User: Which surface does this nanobody cover on its target, a P-loop containing nucleoside triphosphate hydrolase from Asteroideae?

Target: MIGIWGMGGGGKTTLARAVYVHISTYFDCKSFIENVSEASKKFGLKELQEQVLSDVLYDENIYVKSVSDGKNLMKKILPSRKVLVVLDDVDDIEQLEALAGGPNWFTPGSKIIITTRDTHVLVAHHVKFIYNIN

Starting binder: EVQLVESGGGLVQPGGSLRLSCAASGRTGDIIFYGWFRQAPGQEREFVALIFPSDGATDYSDSAKGRFTISRDNAKNTVYLQMNSLKPEDTGVYFCAALEDTPDFTIYWGQGTQVTVSS

Predicted structure:
Amino acid sequence: MIGIWGMGGGGKTTLARAVYVHISTYFDCKSFIENVSEASKKFGLKELQEQVLSDVLYDENIYVKSVSDGKNLMKKILPSRKVLVVLDDVDDIEQLEALAGGPNWFTPGSKIIITTRDTHVLVAHHVKFIYNIN
Amino acid sequence: EVQLVESGGGLVQPGGSLRLSCAASGRTGDIIFYGWFRQAPGQEREFVALIFPSDGATDYSDSAKGRFTISRDNAKNTVYLQMNSLKPEDTGVYFCAALEDTPDFTIYWGQGTQVTVSS
């Protein structure tokens, strides 16, 4: 089972990072992707996929050919580990589809924390949020 | 399952101090953090301070760092916010919050206590 958490409002990145640091010891692997909206525009979604996979595999030499190939790799790799993933400042459903596309990407006990200013992104992805801070 | 009741708000002059209390009751065994948040009129609720019961660690927003201290009395199940060097921009309703460690990460809010910093 996957726990997915969305936050909005002021200080959401600071709150997400504090929680990430304190609960990360309960997980096999962890990844924090800062400023997804900005980073996806600057580097592209496949670079963010590479970052998540690198964090999970502890291997800085991960290469993703395309966003589609990245999704397939993530579907194969992420279920083998209990992971904590933070996707910070998401603003487009495409970002969630590329980085945390569905519950079948993850093993039970993995948690995905999503911060966003637009809670409609969470609803559209069927993200179960715990509570928007604001 | 968790009830939070804040107290200790009031009117204080700039440079003054206040101590807020948050009495927690109910099923409090699996709380990831207790925290203080605040909301000024016409503004979004913003993070102020966190305390993690598991190891006693704390974290603060930039505006609170150096002036505010969060603490917890385990015997009383009460969380405190000591606010020093208060400024007019600290004015607002202060809310206690608790994040429960469940698969769905439930957050509980108190009703809030008013803090006003004015000459």
């Amino acid at each position: 089972m996957i726990g997915i958490w969305g936050m909005g409002g002021g200080g959401k990145t600071t709150l997400a990072r504090a929680v990430y640091v304190h609960i990360s010891t309960y997980f096999d692997c962890k990844s924090f992707i800062e400023n997804v909206s900005e980073a996806s525009k600057k580097f592209g979604l496949k670079e963010l996929q590479e970052q998540v996979l690198s964090d999970v595999l502890y291997d800085e030499n991960i290469y993703v050919k395309s966003v589609s190939d990245g999704k397939n790799l993530m579907k194969k790799i992420l279920p083998s580990r209990k992971v904590l993933v933070v996707l910070d400042d998401v603003d487009d459903i495409e970002q969630l589809e590329a980085l945390a596309g569905g519950p079948n990407w993850f093993t039970p006990g993995s948690k995905i924390i999503i911060t966003t200013r637009d809670t409609h992104v969470l609803v559209a992805h069927h993200v179960k949020f715990i509570y928007n801070i604001n | 399952e968790v009830q939070l009741v804040e107290s200790g708000g009031g009117l204080v002059q700039p440079g003054g101090s206040l101590r807020l209390s948050c009495a927690a009751s109910g099923r409090t065994g699996d709380i990831i953090f207790y925290g203080w948040f605040r909301q000024a009129p016409g503004q979004e609720r913003e993070f102020v301070a966190l305390i993690f019961p598991s190891d006693g660690a704390t974290d603060y927003s930039d505006s609170a760092k150096g002036r505010f201290t969060i603490s917890r009395d385990n015997a009383k199940n009460t969380v405190y916010l000591q606010m020093n060097s208060l400024k007019p921009e600290d004015t607002g309703v202060y809310f206690c919050a608790a994040l429960e460690d469940t698969p769905d990460f439930t957050i509980y809010w108190g009703q809030g206590t008013q803090v006003t910093v004015s000459s």

Expert: Numbering each chain sequentially, it covers the target helix bearing L15, A18 and H22, the strand bearing K111 and I113, and the stretch around Y131. All structures and outcomes here are computed predictions about the interface, not measurements.

User: Round 1 is L99F/D104Y in CDR3. L99 grazes target W5, V19 and I130; D104 forms a salt bridge with target K128. Is the binder weaker?

Expert: Yes, it is predicted to be weaker, so the start remains the working design. F99 meets target W5, while Y104 touches M1 and F129 and hydrogen-bonds to Y131 through backbone. These gains may not repay the lost salt bridge.

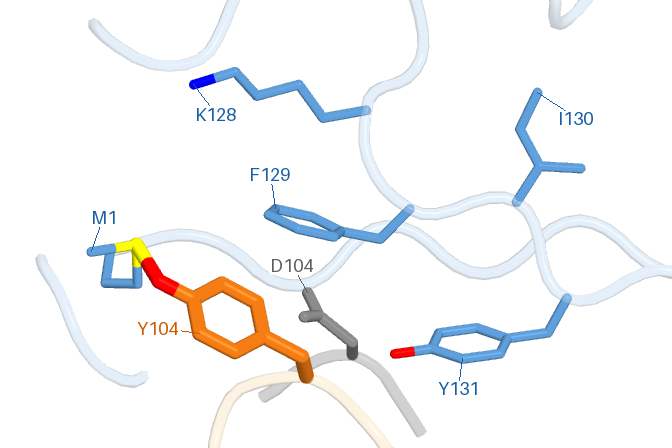
D104Y near target M1, K128 and Y131, with the old side chain gray, the new one orange and target residues blue. Here and below, any dashes link polar atoms that lie close in one sampled model; the text goes by what most predictions agree on, which may be fewer bonds.

User: Round 2 is I32L/I107Q. I32 in CDR1 rests on target I23, and I107 in CDR3 on Y131. What affinity change is expected?

Expert: None to speak of is predicted, and neither mutation is kept. L32 only brushes target V19 and I23, while Q107 retains Y131, suggesting that 107 tolerates a polar side chain.

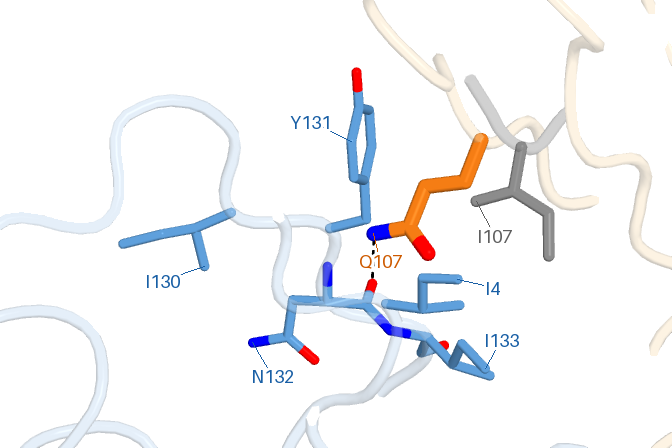
I107Q near target I130 and Y131.

User: Round 3 changes the same residues with I32L/I107E. How does that alter the interaction?

Expert: The predicted interaction is diminished, with no reliable pose. Only glutamate versus glutamine separates this from round 2, so the charge seems unwelcome in this background.

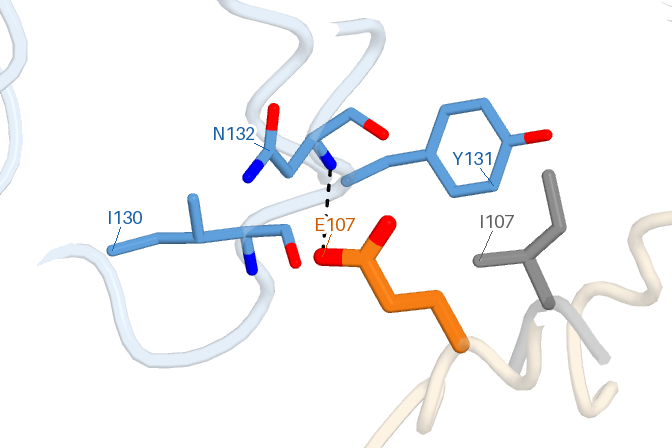
I107E near target I130, Y131 and N132.

User: Round 4 is T102F/T106E in CDR3. T102 skims target K111, and T106 has no lasting contact. How would this fare against the working design?

Expert: Likely better, so it becomes the working design. Neither new residue holds a steady contact, and binder I107 loses target Y131; the contacts do not explain the gain.

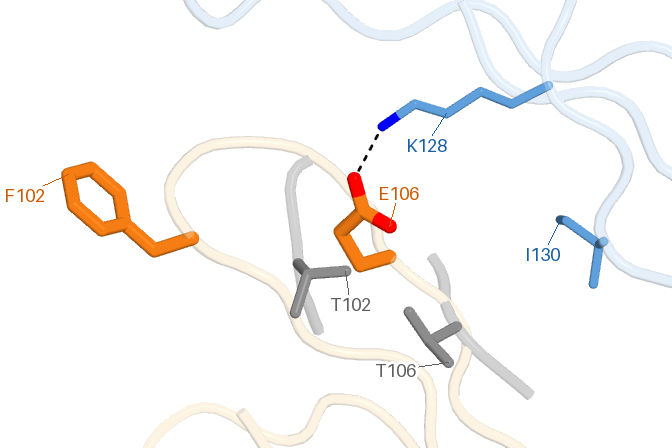
T102F/T106E with target K128 and I130.

User: Round 5 is D101V/I107E in CDR3. D101 grazes target K111, and I107 now lies against I130. Does binding weaken?

Expert: It is predicted to strengthen, and both mutations are kept. V101 contacts target I23 and K111, E107 contacts I130 and Y131, and binder F102 settles against target Y26 and F27. Valine may help seat the loop on this hydrophobic patch, though neither mutation is isolated. The glutamate from round 3 appears to suit this background.

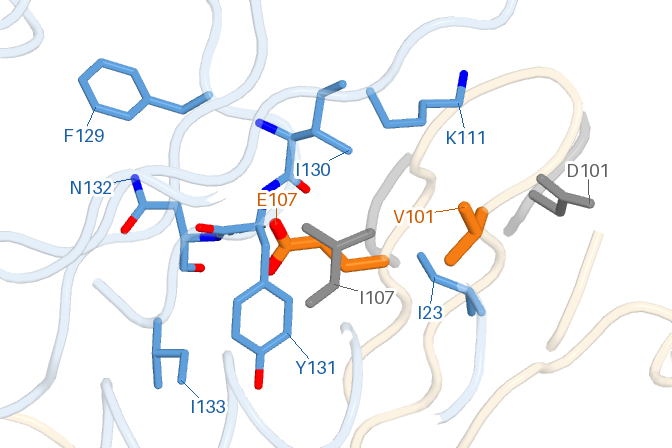
D101V/I107E near target I23, K111, I130 and Y131.

User: Round 6 is I32Y/F105V/E107Q. I32 touches target I23, F105 in CDR3 touches K111 and I113, and E107 touches I130 and Y131. What should happen to affinity?

Expert: A large decrease is predicted, without a dependable pose. Valine may underfill the space F105 occupies, but any of the three could contribute.

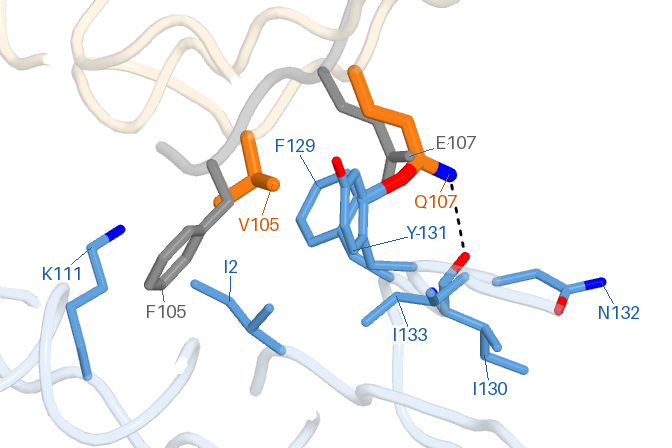
F105V/E107Q near target K111, I130 and Y131.

User: Round 7 is F33P/D104E. F33 in CDR1 leans on target L15 and V19, while D104 now just brushes K111. What happens to the interaction?

Expert: It is greatly diminished in the prediction. P33 only grazes target V19, E104 still skims K111, and binder F37 loses target Y131. Removing the aromatic cover from the helix seems the likelier cause.

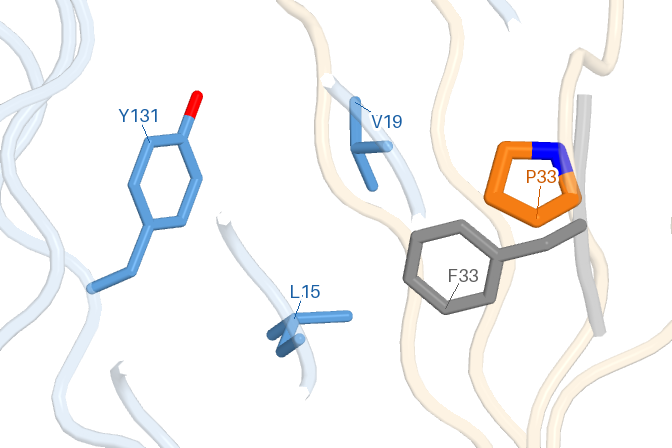
F33P near target L15, V19 and Y131.

User: Round 8 is F52L/D55N/D59K in CDR2. F52 covers target A18 and H22, D55 skims H22, and D59 skims T14 and A18. How would it compare?

Expert: Likely far worse, and no pose is trustworthy. Losing a flat ring against the helix could matter, as could reversing the charge at 59.

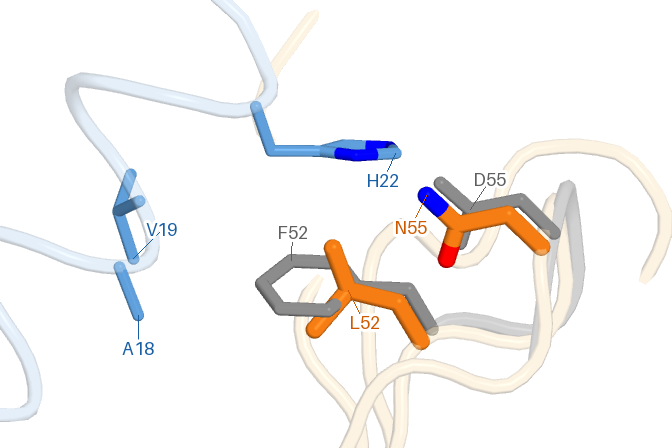
F52L/D55N near target A18, V19 and H22.

User: Round 9 is V101D/F105W/E107A. V101 contacts target I23 and K111, F105 contacts K111 and I113, and E107 contacts I130 and Y131. Is this a weaker binder?

Expert: Yes, by prediction. D101 forms a salt bridge with target K111, W105 adds I2, I23 and a backbone hydrogen bond to K128, and A107 keeps only I130. Meanwhile binder F33, F52 and F102 lose target L15, A18 and Y26 respectively, which may offset those gains.

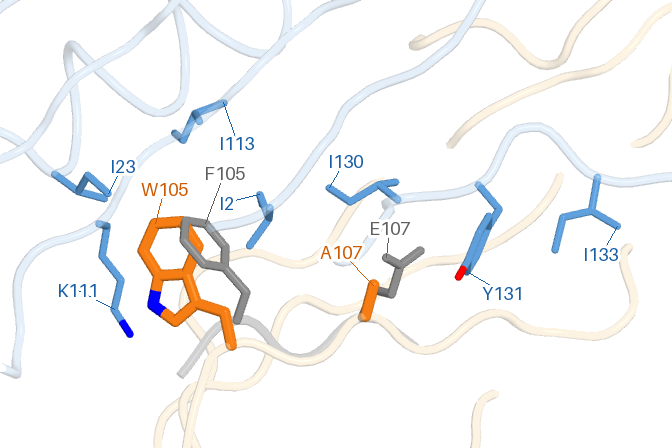
F105W/E107A near target I23, K111, I113 and I130.

User: Round 10 is P103D/E107F. P103 in CDR3 has a backbone hydrogen bond with target K111, and E107 lies along I130 and Y131. What is the expected affinity change?

Expert: A large predicted drop. F107 reaches target W5 and Y131, but D103 holds no steady contact, binder V101 leaves target I23 and K111, and F102 leaves Y26. Proline's rigidity may be what shapes this loop.

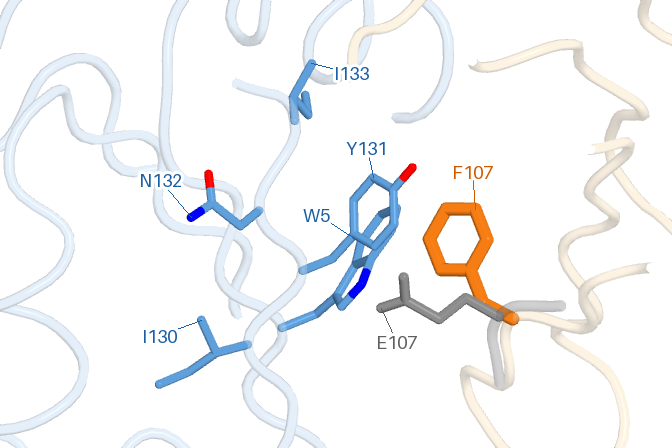
E107F near target W5, I130 and Y131.

User: Round 11 is D55Y/E107A. D55 brushes target H22, and E107 touches I130 and Y131. How is the interaction affected?

Expert: The modelled interaction is diminished. Y55 hydrogen-bonds to target Y26 and A107 keeps Y131, but binder framework residues F37 and F47 lose target Y131 and G11. Alanine at 107 also features in round 9, hinting that it offers too little there.

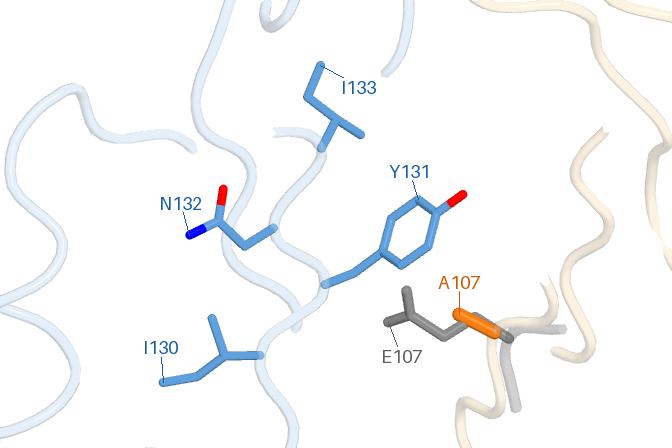
E107A near target I130 and Y131.

User: Round 12 is L50F/L99I. L50 in CDR2 rests on target L15 and A18; L99 has no stable contact. How would the binder fare?

Expert: Likely much worse. F50 keeps both contacts and I99 reaches target W5 and Y131, yet binder F37 and F47 lose target L15 and T14. The larger ring may wedge the framework off the helix.

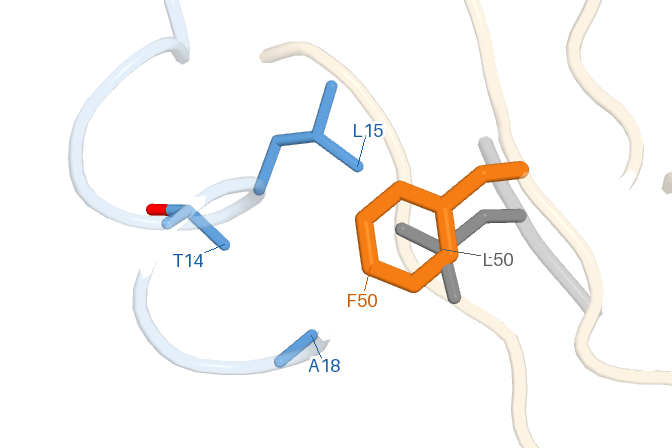
L50F near target T14, L15 and A18.

User: Round 13 is V101D/F105W/E107D, at the residues that meet target I23, K111, I113, I130 and Y131. Is it weaker?

Expert: Not weaker, just about equivalent in the prediction, so the working design stands. D101 pairs with target K111, W105 adds I23 and W5, including a backbone hydrogen bond to W5, and D107 touches I130. The helix and Y26 losses of round 9 recur. Only position 107 differs from that round, so aspartate appears preferable to alanine here.

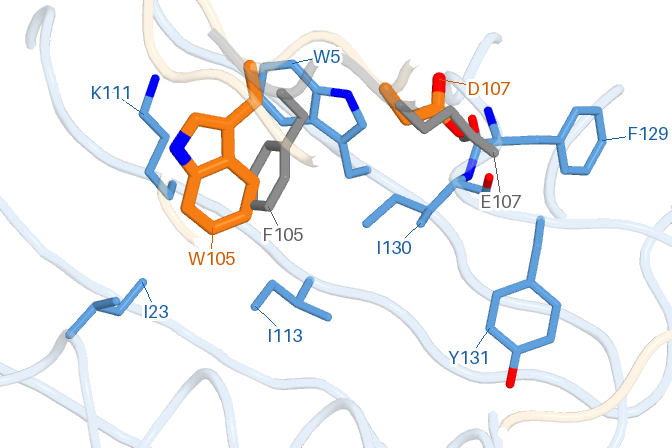
F105W/E107D near target W5, K111, I113 and I130.

User: Round 14 is F102L/E107K. F102 sits against target Y26 and F27, and E107 against I130 and Y131. What affinity change is expected?

Expert: A steep predicted decrease. L102 keeps only target Y26, and K107 hardly reaches I130. The pose shifts, pulling binder F37 and F47 off target L15 and T14. Both the lost ring and the reversed charge are plausible causes.

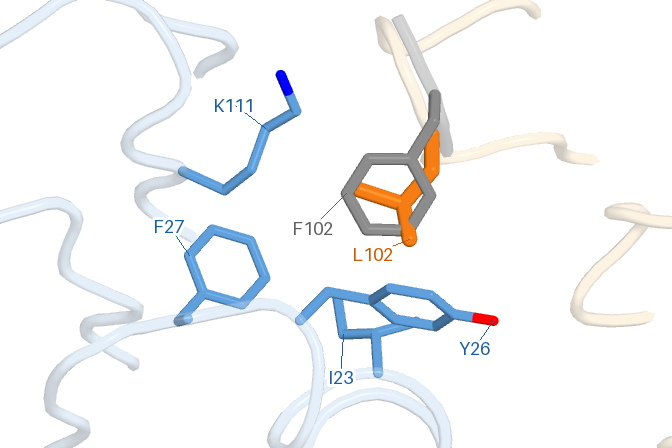
F102L near target Y26 and F27.

User: Round 15 is F33Y/F52N. F33 covers target L15 and V19, and F52 covers A18 and H22. How does the interaction change?

Expert: It is predicted to be sharply diminished, with no convincing pose. Both mutations bring polar groups to a largely hydrophobic helix face, which probably makes burial costly.

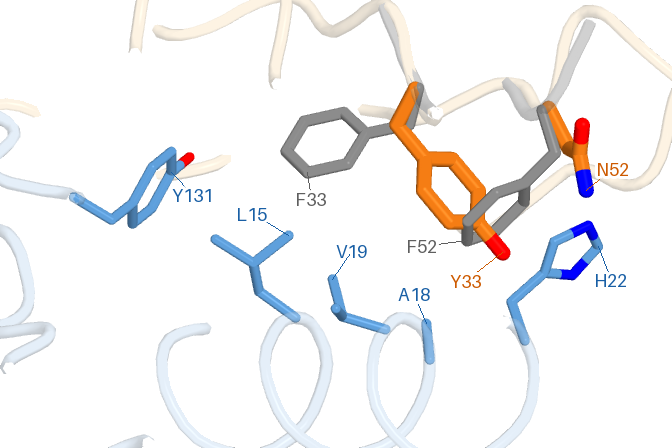
F33Y/F52N laid onto the earlier design's pose, near target L15, A18, V19 and H22.

User: Round 16 is I32F/D59H/P103Q. I32 touches target I23, D59 grazes T14 and A18, and P103 hydrogen-bonds through backbone to K111. How would it compare?

Expert: Likely far worse, with the pose uncertain. An aromatic at 32 echoes round 6 and losing the proline echoes round 10, but their effects cannot be separated.

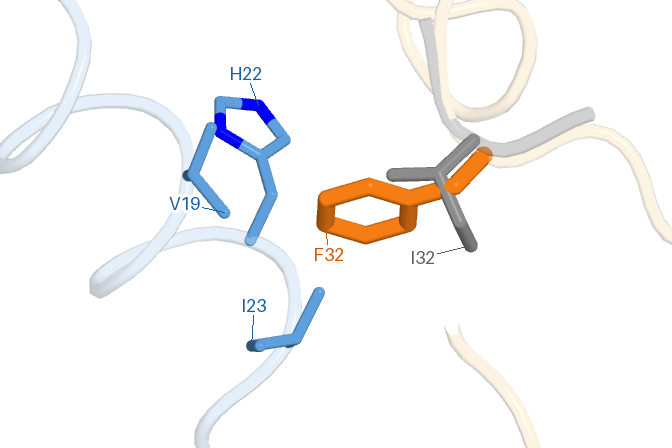
I32F near target V19, H22 and I23.

User: Round 17 is G29F/P53R/D59V. G29 in CDR1 and P53 in CDR2 have no lasting contacts, while D59 skims target T14 and A18. Does it bind more weakly?

Expert: More strongly, the prediction says, and all three join the working design. V59 rests on target A18, while F29 and R53 make no steady contact. Binder E107 gains a hydrogen bond to target W5, though L50 loses L15. Valine plausibly suits A18's methyl group better than a carboxylate does, but the credit belongs to the set.

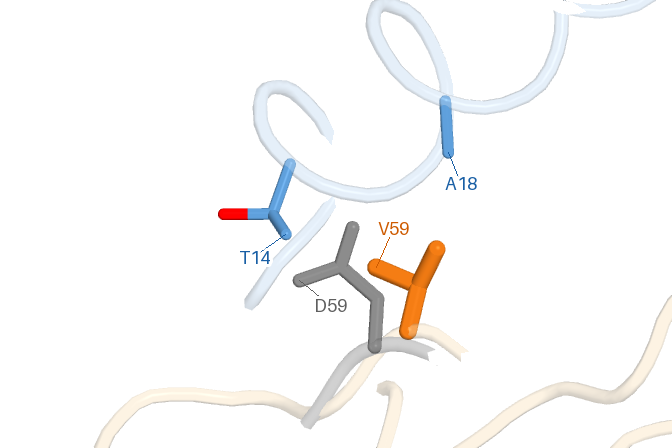
D59V near target T14 and A18.

User: Round 18 is V101D/F105W/E107Q. V101 now contacts target K111, with a backbone hydrogen bond. F105 spans G3, I4, W5, K111 and I113, with another to K128, and E107 hydrogen-bonds to W5 and I130's backbone. What is expected of affinity?

Expert: A large predicted decrease. D101 only brushes target Y26 and K111, W105 touches I23, K111 and I113 but loses G3 through W5 and the K128 bond, and Q107 loses the W5 bond. The pose shifts, taking binder E44 and E46 off target G9 and G10. With round 13 merely level, this suggests the D101/W105 pair depends heavily on its surroundings.

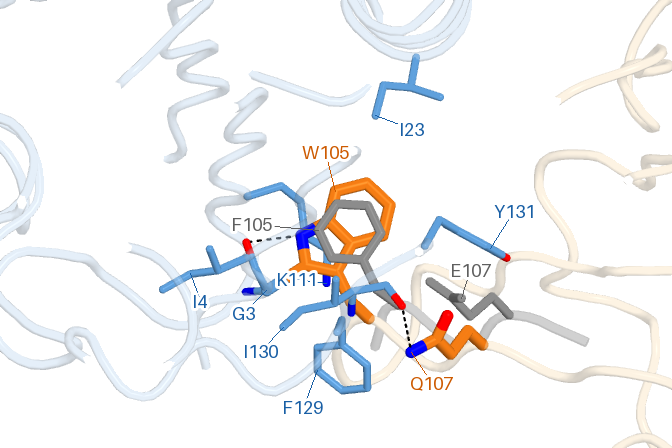
F105W/E107Q near target G3, I4, K111 and I130.

User: Which design is best overall, and what does this target want?

Expert: The round 17 design, carrying G29F/P53R/D59V/D101V/T102F/T106E/I107E, is predicted to be far better than the start, with a confidently modelled interface.

Final binder: EVQLVESGGGLVQPGGSLRLSCAASGRTFDIIFYGWFRQAPGQEREFVALIFRSDGATVYSDSAKGRFTISRDNAKNTVYLQMNSLKPEDTGVYFCAALEVFPDFEEYWGQGTQVTVSS

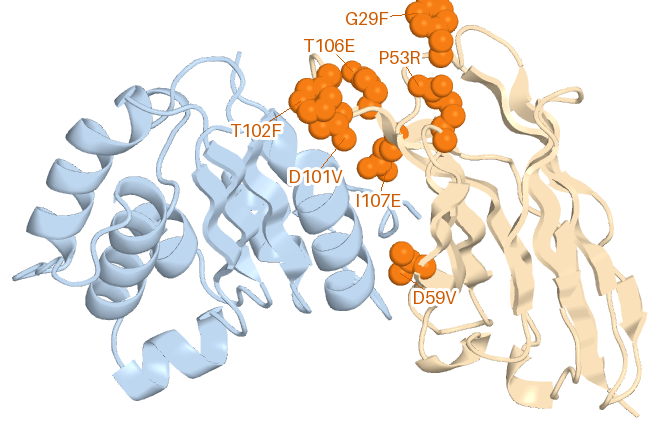
The final complex, with the target pale blue, the binder pale orange and side chains that differ from the start as orange spheres.

The predictions favor hydrophobic cover on the target helix: binder F33 on L15 and V19, F52 on A18 and H22, and a compact V59 on A18. Binder framework residues F37, F47 and W109 cover target T14, L15 and Y131, while R45 and F47 make backbone hydrogen bonds with target G10.

In CDR3, they favor V101 and a rigid P103 at target K111, an aromatic F102 against Y26 and F27, and F105 across G3 through W5 and I113. Binder E106 forms a salt bridge with target K128, and, with this loop in place, an acid at 107 suits target W5 and I130.

They disfavor variants with polar or smaller residues at binder 33 and 52, aromatics at 32 or 50, smaller residues at 102 or 105, no proline at 103, or alanine or lysine at 107. Since mutations come in groups, these preferences are inferences, but new contacts repeatedly fail to help when the hold on the helix slips.